Reshaping a nanobody against Streptomyces CutA

The target was the divalent-cation tolerance protein CutA from an unclassified Streptomyces: MADVRLCAVTITAPEEAWLADFVRSLVADRLCAGAHITSPIRSIYRWQSEIYDRPEAHVTLHTRAEHVPAIIARANDQHPYEVPCVVATEITDAAPDYAAWIVEQTERP

The starting binder was this nanobody: QVQLVESGGALVQPGGSLRLSCAASGFDISKAPARWYRQAPGKEREWVAGMKYLDGHISYEDSVKGRFTISRDDARNTVYLQMNSLKPEDTAVYYCNVTDPDSYWGQGTQVTVSS

In silico complex, binder last:
Amino acid sequence: MADVRLCAVTITAPEEAWLADFVRSLVADRLCAGAHITSPIRSIYRWQSEIYDRPEAHVTLHTRAEHVPAIIARANDQHPYEVPCVVATEITDAAPDYAAWIVEQTERP
Amino acid sequence: QVQLVESGGALVQPGGSLRLSCAASGFDISKAPARWYRQAPGKEREWVAGMKYLDGHISYEDSVKGRFTISRDDARNTVYLQMNSLKPEDTAVYYCNVTDPDSYWGQGTQVTVSS
């Protein structure tokens, strides 16, 4: 408990349905405790010399830091984009029972 | 307009082989990542195999590693999934996906593995 670092991971995708399936599999495998999807979002970016301005789906999920490399690897393998947005940020503070719940839900055998 | 058409699904006995095809039109598959997914009755859609186009990275879901091979033929604008040593657990509708920047899916092709 005291030594478990927690992270929020942000992932975007072209379709909410794909993103929901992806994070549902992460919850099922105990790679994240929960995920919050927002869709549509307005995404503006440059890719291969073009500027895009398009709707996407966005998720924030909560997990322990030690699972982040596995989440990134899965996204890199499975994500529809060639170079997917998968970014982790450290959770510096959380409500104590919520932090404990994240730790419990991400305990893997 | 982009269209993906899967074919090659069939009824086959355990241990058998099938090759699935995903023919694309209105889109150059050499310029996008390709993925295969499957969905068994009563289950959620799951990723099976993927191929990136910039660095050629190929990846597989653990339960199909060593049995399935993703490939593509740029001249035919087609992605393939070679499935060997088929098991009843592989029974599903198989879908291909390409994305640039919108996601496109085919209609699916049914694979049934039973004795």
């Amino acid at each position: 408990m005291a030594d478990v670092r927690l992270c929020a991971v942000t992932i975007t995708a072209p379709e909410e349905a794909w993103l929901a399936d992806f994070v549902r599999s992460l919850v099922a495998d105990r790679l994240c405790a929960g995920a919050h999807i927002t869709s549509p979002i307005r995404s503006i970016y440059r890719w291969q010399s073009e500027i895009y301005d398009r709707p996407e789906a966005h998720v924030t999920l909560h997990t322990r830091a030690e699972h982040v490399p596995a989440i990134i690897a899965r996204a890199n393998d499975q994500h529809p984009y060639e170079v997917p947005c998968v970014v982790a940020t450290e959770i510096t503070d959380a409500a104590p029972d919520y932090a404990a719940w994240i730790v419990e839900q991400t305990e893997r055998p | 307009q982009v269209q993906l058409v899967e074919s090659g699904g069939a009824l086959v006995q355990p241990g058998g082989s099938l090759r699935l095809s995903c023919a694309a039109s209105g889109f150059d598959i050499s310029k996008a990542p390709a993925r295969w997914y499957r969905q068994a009755p009563g289950k959620e859609r799951e990723w099976v195999a993927g191929m990136k186009y910039l660095d050629g990275h190929i990846s597989y879901e653990d339960s199909v590693k060593g049995r399935f091979t993703i490939s593509r033929d740029d001249a035919r604008n087609t992605v393939y999934l070679q499935m060997n040593s088929l098991k009843p657990e592989d029974t599903a509708v198989y879908y291909c996906n390409v994305t640039d920047p919108d996601s496109y899916w085919g209609q699916g092709t049914q694979v049934t593995v039973s004795s």

The site centered on the target's loop from H79 to E82 and the helix residues N76, D77 and Q78 just before it. To one side lay target W47, Q48, Y52 and R54, and elsewhere E15, W18 and R24. All structures and binding outcomes here were computed predictions rather than experimental measurements. Residues are numbered sequentially along each chain, without an antibody numbering scheme. Substitutions were always in the binder, and each trial was compared with the parent sequence, the best design up to that point.

Trial 1, P33→A + S59→K, was strongly disfavored by the calculation. In CDR1, the proline had rested against target Y81 and E82, whereas alanine only grazed P80 and E82. In CDR2, the lysine lay against target D77 as serine had, without forming a salt bridge. The smaller side chain at 33 may have left the loop poorly covered.

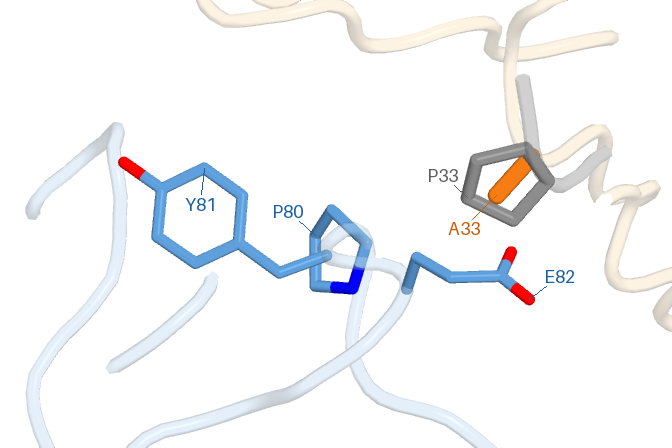
P33→A beside target P80, Y81 and E82, with the old side chain gray, the new one orange and target residues blue. The close-ups each come from a single predicted structure, whose polar contacts are dashed; the text counts only contacts that most of the models share.

In trial 2, P33→E + Y53→R, computed binding went down sharply. The complex could not be modelled reliably, so the new contacts were unknown. Glutamate would have brought a like charge near target E82, while arginine replaced a CDR2 tyrosine that had hydrogen-bonded to target Q48 and leaned on E82. Either could have hurt.

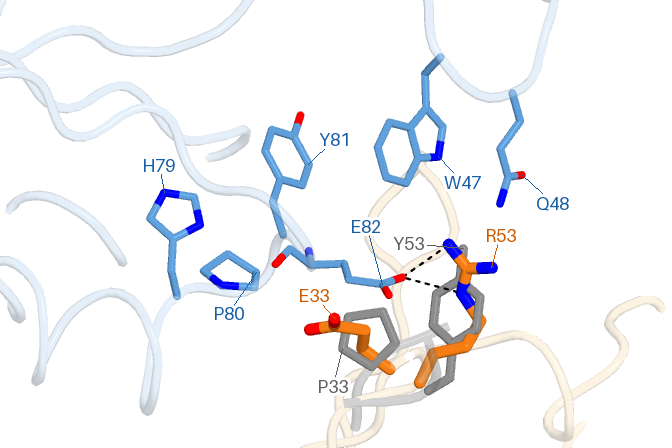
P33→E and Y53→R near target W47, Q48, Y81 and E82.

Trial 3 tried L54→E + S103→G, and predicted affinity fell. Position 54 in CDR2 kept its backbone hydrogen bond to target E82 but lost contact with the target's W47, and glycine in CDR3 no longer reached target E15. An acid was plausibly a poor fit between an aromatic ring and another acid.

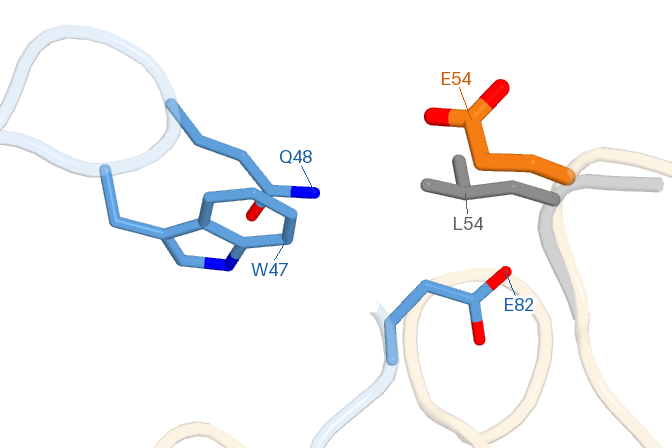
L54→E beside target W47, Q48 and E82.

Trial 4, P33→I + Y53→F + S103→P, was predicted to diminish binding greatly. No trustworthy docking arrangement emerged. Phenylalanine lacked the hydroxyl for bonding to target Q48, isoleucine added bulk near Y81, and proline would have constrained CDR3 near E15, but their effects could not be separated.

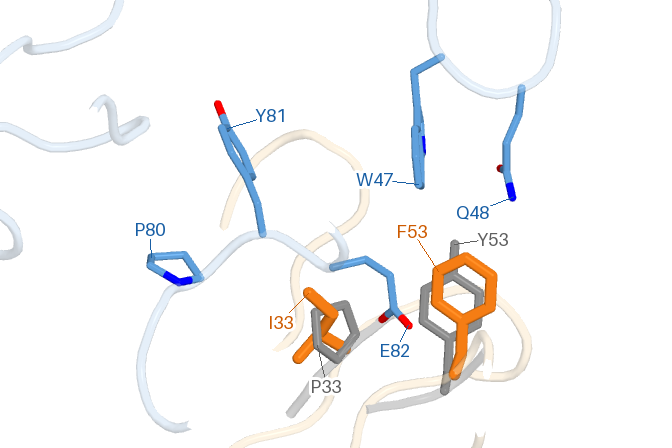
P33→I and Y53→F near target Q48, P80, Y81 and E82.

With P33→V + S59→F in trial 5, predicted affinity fell steeply. Valine touched target E82 but not Y81. Phenylalanine lay against target D77, offering a large nonpolar ring to a charged group, which may have been costly.

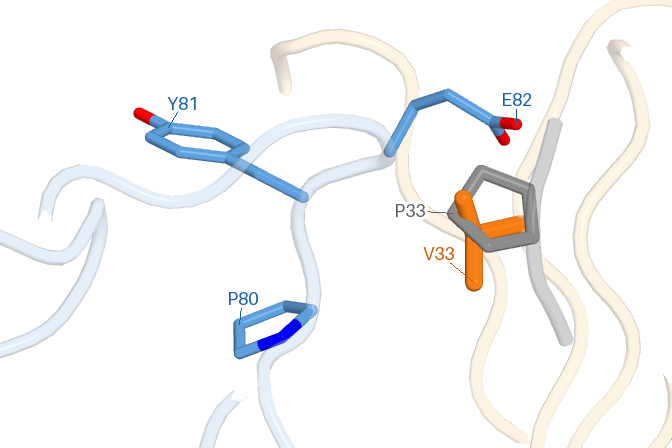
P33→V beside target P80, Y81 and E82.

Trial 6, I29→V + H57→N, was favored by the calculation. Position 29 in CDR1 had no lasting contact with the target before or after, and position 57 in CDR2 gave up its hydrogen bond to target D77. Meanwhile, the binder's framework W47 gained a hydrogen bond to the D77 backbone, and the backbone of binder P101 gained one to target R54. The benefit therefore seemed indirect, and both substitutions entered the parent sequence.

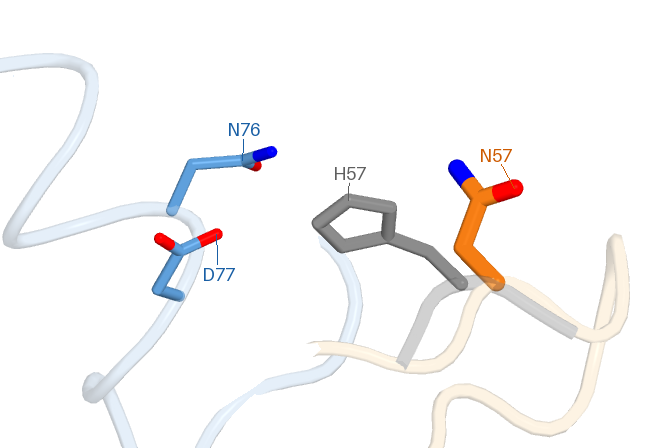
H57→N near target N76 and D77.

In trial 7, T99→N + P101→V in CDR3, computed binding went down. Asparagine still met target P80 and Y81, and valine still met target Y52 and R54, but the backbone hydrogen bond to R54 disappeared. Proline may have held the loop in a more suitable shape.

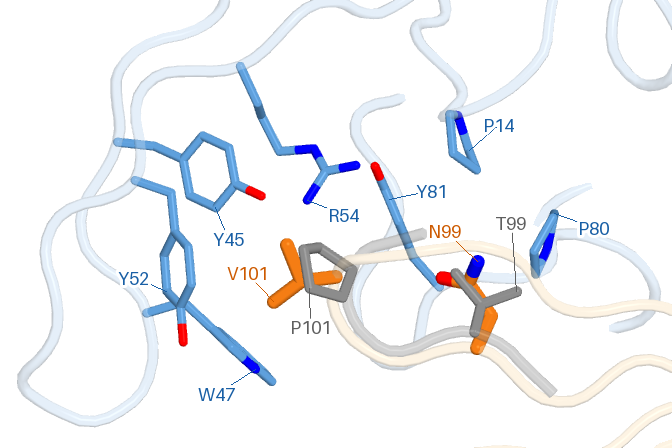
T99→N and P101→V among target Y52, R54, P80 and Y81.

Trial 8, R35→Y + Y53→H, was heavily disfavored by the calculation. In CDR1, arginine had bonded to the backbone of target D77 and H79; tyrosine kept only the H79 bond and settled against Q78 and P80. Histidine at 53 retained the backbone bond to target E82 but lost both the Q48 bond and the side-chain contact with E82. Binder P33 also slipped off target Y81. These losses apparently outweighed new bonds from binder K52 to the target backbone.

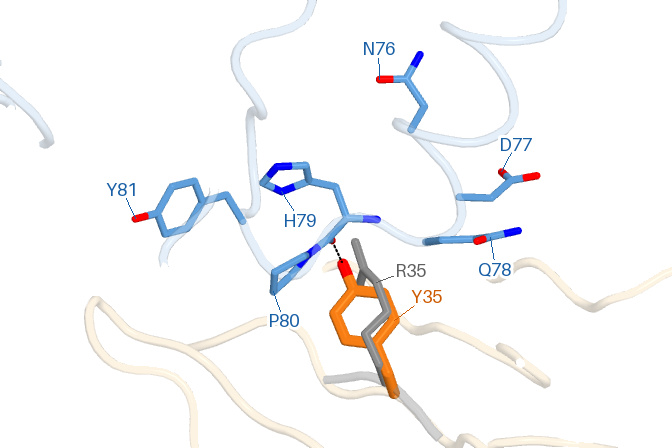
R35→Y beside target D77, Q78, H79 and P80.

For trial 9, S59→L + S103→N, computed binding went far down. One serine had touched target D77, the other P14 and E15. Both replacements were larger, but the modelled complex was too uncertain to show whether crowding was responsible.

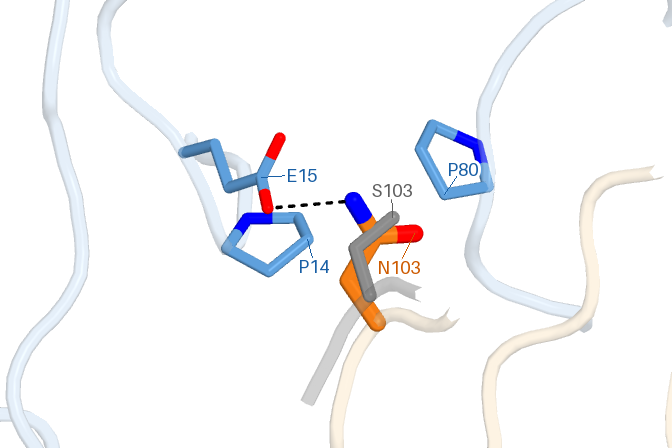
S103→N near target P14, E15 and P80.

Trial 10, P33→V + D55→T + N57→R, was predicted to boost binding. Valine now spanned target P80, Y81 and E82. In CDR2, threonine replaced an aspartate that had sat close to the like-charged E82, and hydrogen-bonded to it instead. Arginine reached target N76 and formed a salt bridge with D77. Better charge matching was a likely explanation, though no substitution was tested alone. Valine had also appeared in trial 5, so its value may have depended on its companions. All three were carried forward.

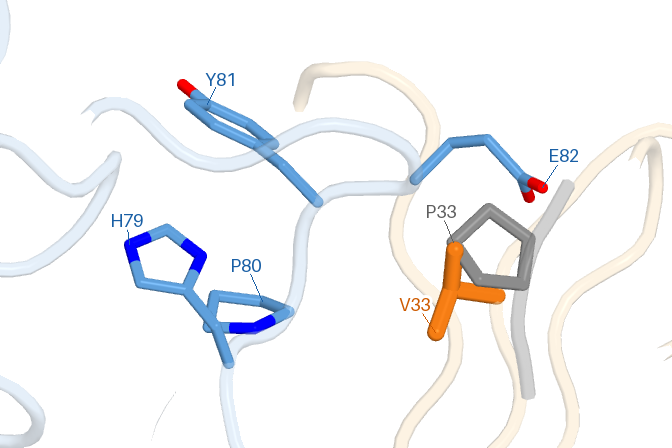
P33→V beside target H79, P80, Y81 and E82.

With R35→G + D100→N in trial 11, predicted affinity rose. Glycine surrendered the arginine's bond to the target Q78 backbone and its contact with P80, while asparagine in CDR3 merely brushed the target's W47. Elsewhere, binder K52 gained a hydrogen bond to the target Y81 backbone, and the backbone of binder P101 bonded to target R54 again. Removing a bulky side chain may have let the surfaces settle together, although the lost negative charge at 100 could also have mattered. Both substitutions joined the parent sequence.

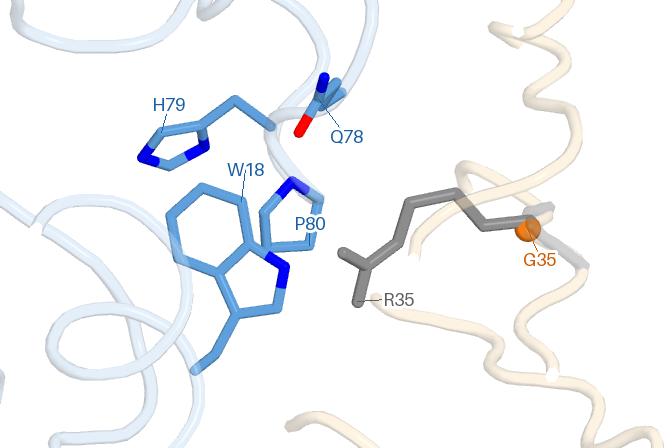
R35→G near target W18, Q78, H79 and P80.

Trial 12, T99→L + P101→K, sent computed binding down a long way. Leucine added contact with target P14, and lysine formed a salt bridge with target E50 while keeping the backbone bond to R54. However, position 101 no longer nestled against R54, binder V33 lost target Y81, and binder Y53 lost a hydrogen bond to the target's W47. The longer side chains may have displaced the neighboring loops.

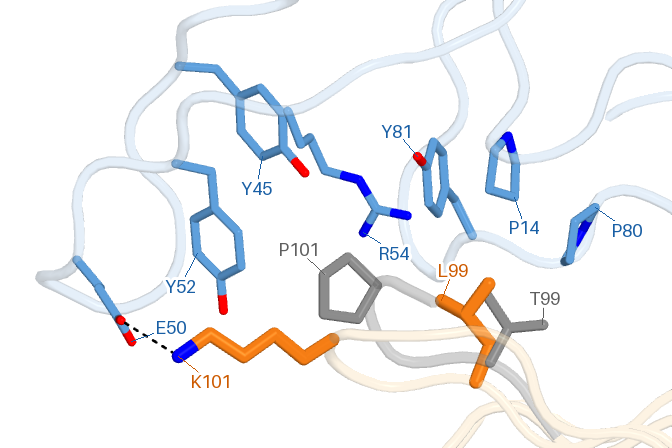
T99→L and P101→K among target P14, E50, Y52, R54 and Y81.

Trial 13, L54→I + S59→R, left predicted affinity essentially unchanged. Isoleucine kept the contacts with target W47 and E82 but lost Q48, and arginine exchanged serine's hydrogen bond to target D77 for a salt bridge. The two may have been individually neutral or may have offset each other. The parent sequence stayed as it was.

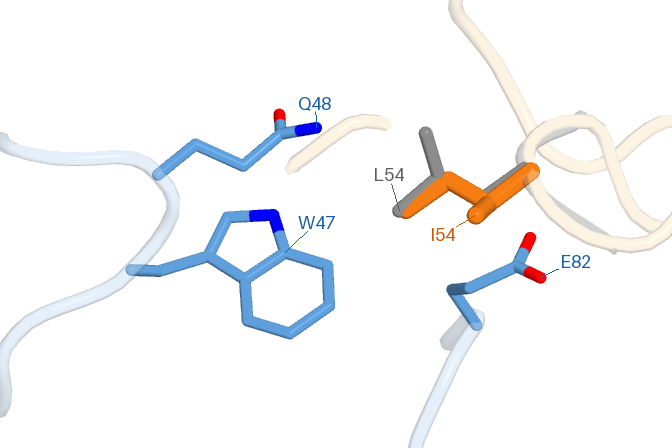
L54→I beside target W47, Q48 and E82.

Trial 14, Y53→F + S59→G + P101→H, was disfavored by the calculation. Phenylalanine lost the tyrosine's hydrogen bonds to target W47 and Q48, and glycine lost touch with D77. Histidine bonded to target Y45 and Y52 and covered more of that aromatic patch, but gave up the backbone bond to R54. Its broader contact apparently failed to repay the losses.

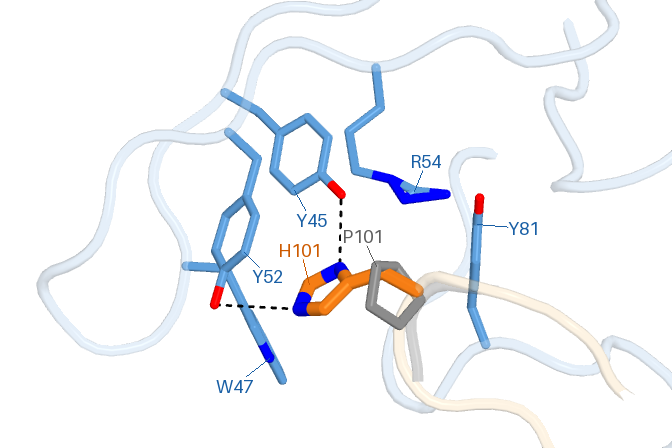
P101→H among target Y45, W47, Y52 and R54.

In trial 15, L54→H + S59→Q, predicted affinity fell. Histidine hydrogen-bonded to target Q48 but, like the earlier glutamate, lost contact with the target's W47. Glutamine touched target D77 without bonding to it, and binder P101 lost its bond to target R54. The pattern suggested that position 54 was better left aliphatic.

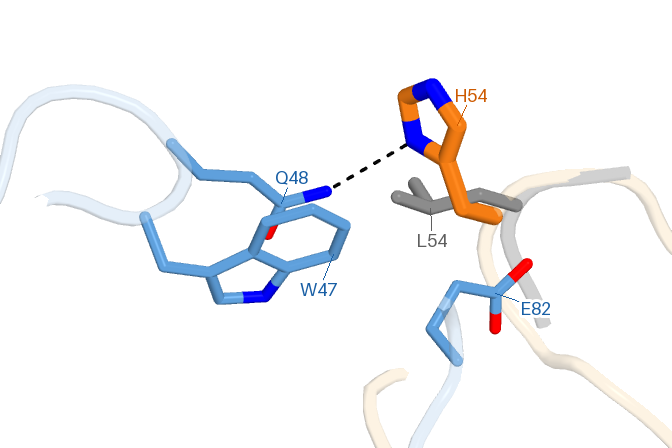
L54→H beside target W47, Q48 and E82.

Trial 16, V33→P + G35→R + T99→N, was predicted to diminish binding severely. The restored proline touched only target Y81, losing P80 and E82. Arginine again engaged target Q78 through P80, and asparagine kept threonine's partners, but binder Y53 and S59 lost their hydrogen bonds to target W47 and D77. The arginine may have propped the surfaces apart, though the other substitutions could have contributed.

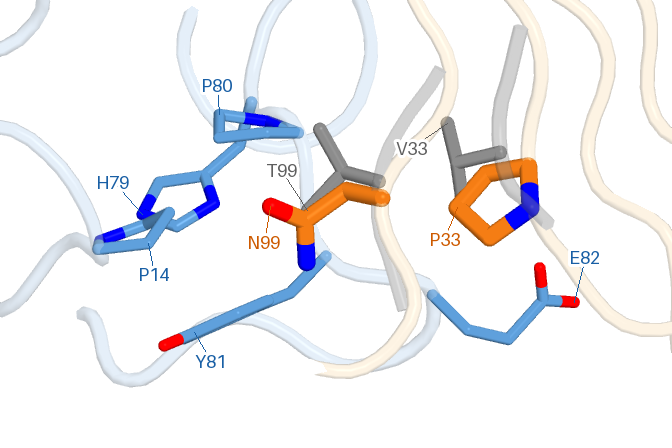
V33→P and T99→N near target P80, Y81 and E82.

The best design overall came from trial 11 and carried I29→V + P33→V + R35→G + D55→T + N57→R + D100→N, with position 57 having begun as histidine. Its modelled interface was confident, and its computed binding was far better than at the start.

Its sequence was: QVQLVESGGALVQPGGSLRLSCAASGFDVSKAVAGWYRQAPGKEREWVAGMKYLTGRISYEDSVKGRFTISRDDARNTVYLQMNSLKPEDTAVYYCNVTNPDSYWGQGTQVTVSS

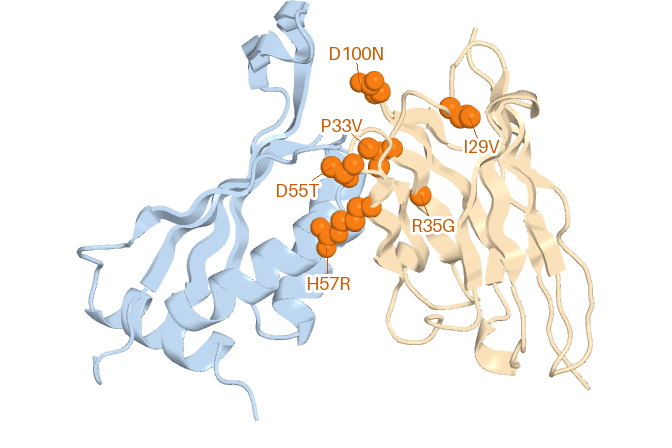
The final complex, with the target pale blue, the binder pale orange and side chains that differ from the start as orange spheres.

The predictions favored a binder that gripped the target's P80 to E82 loop, using compact V33 and T99 for contact and CDR2 residues 52 to 55 for hydrogen bonds. Beside target W47 and Q48, they favored tyrosine at 53 and an aliphatic residue at 54. Target D77 was well served by arginine at 57 and a bonding partner, serine or perhaps arginine, at 59. Binder P101 and D102 held target R54, while framework Y37, E44, R45 and W105 met target W18, R24, D21 and E15, respectively.

The calculations argued against acids near target E82, large nonpolar side chains facing D77, bulk at 35, and replacing Y53, T99 or P101. Because substitutions always came in groups, these preferences remained inferences, but new contacts were rarely favored when they came at the cost of the established grip.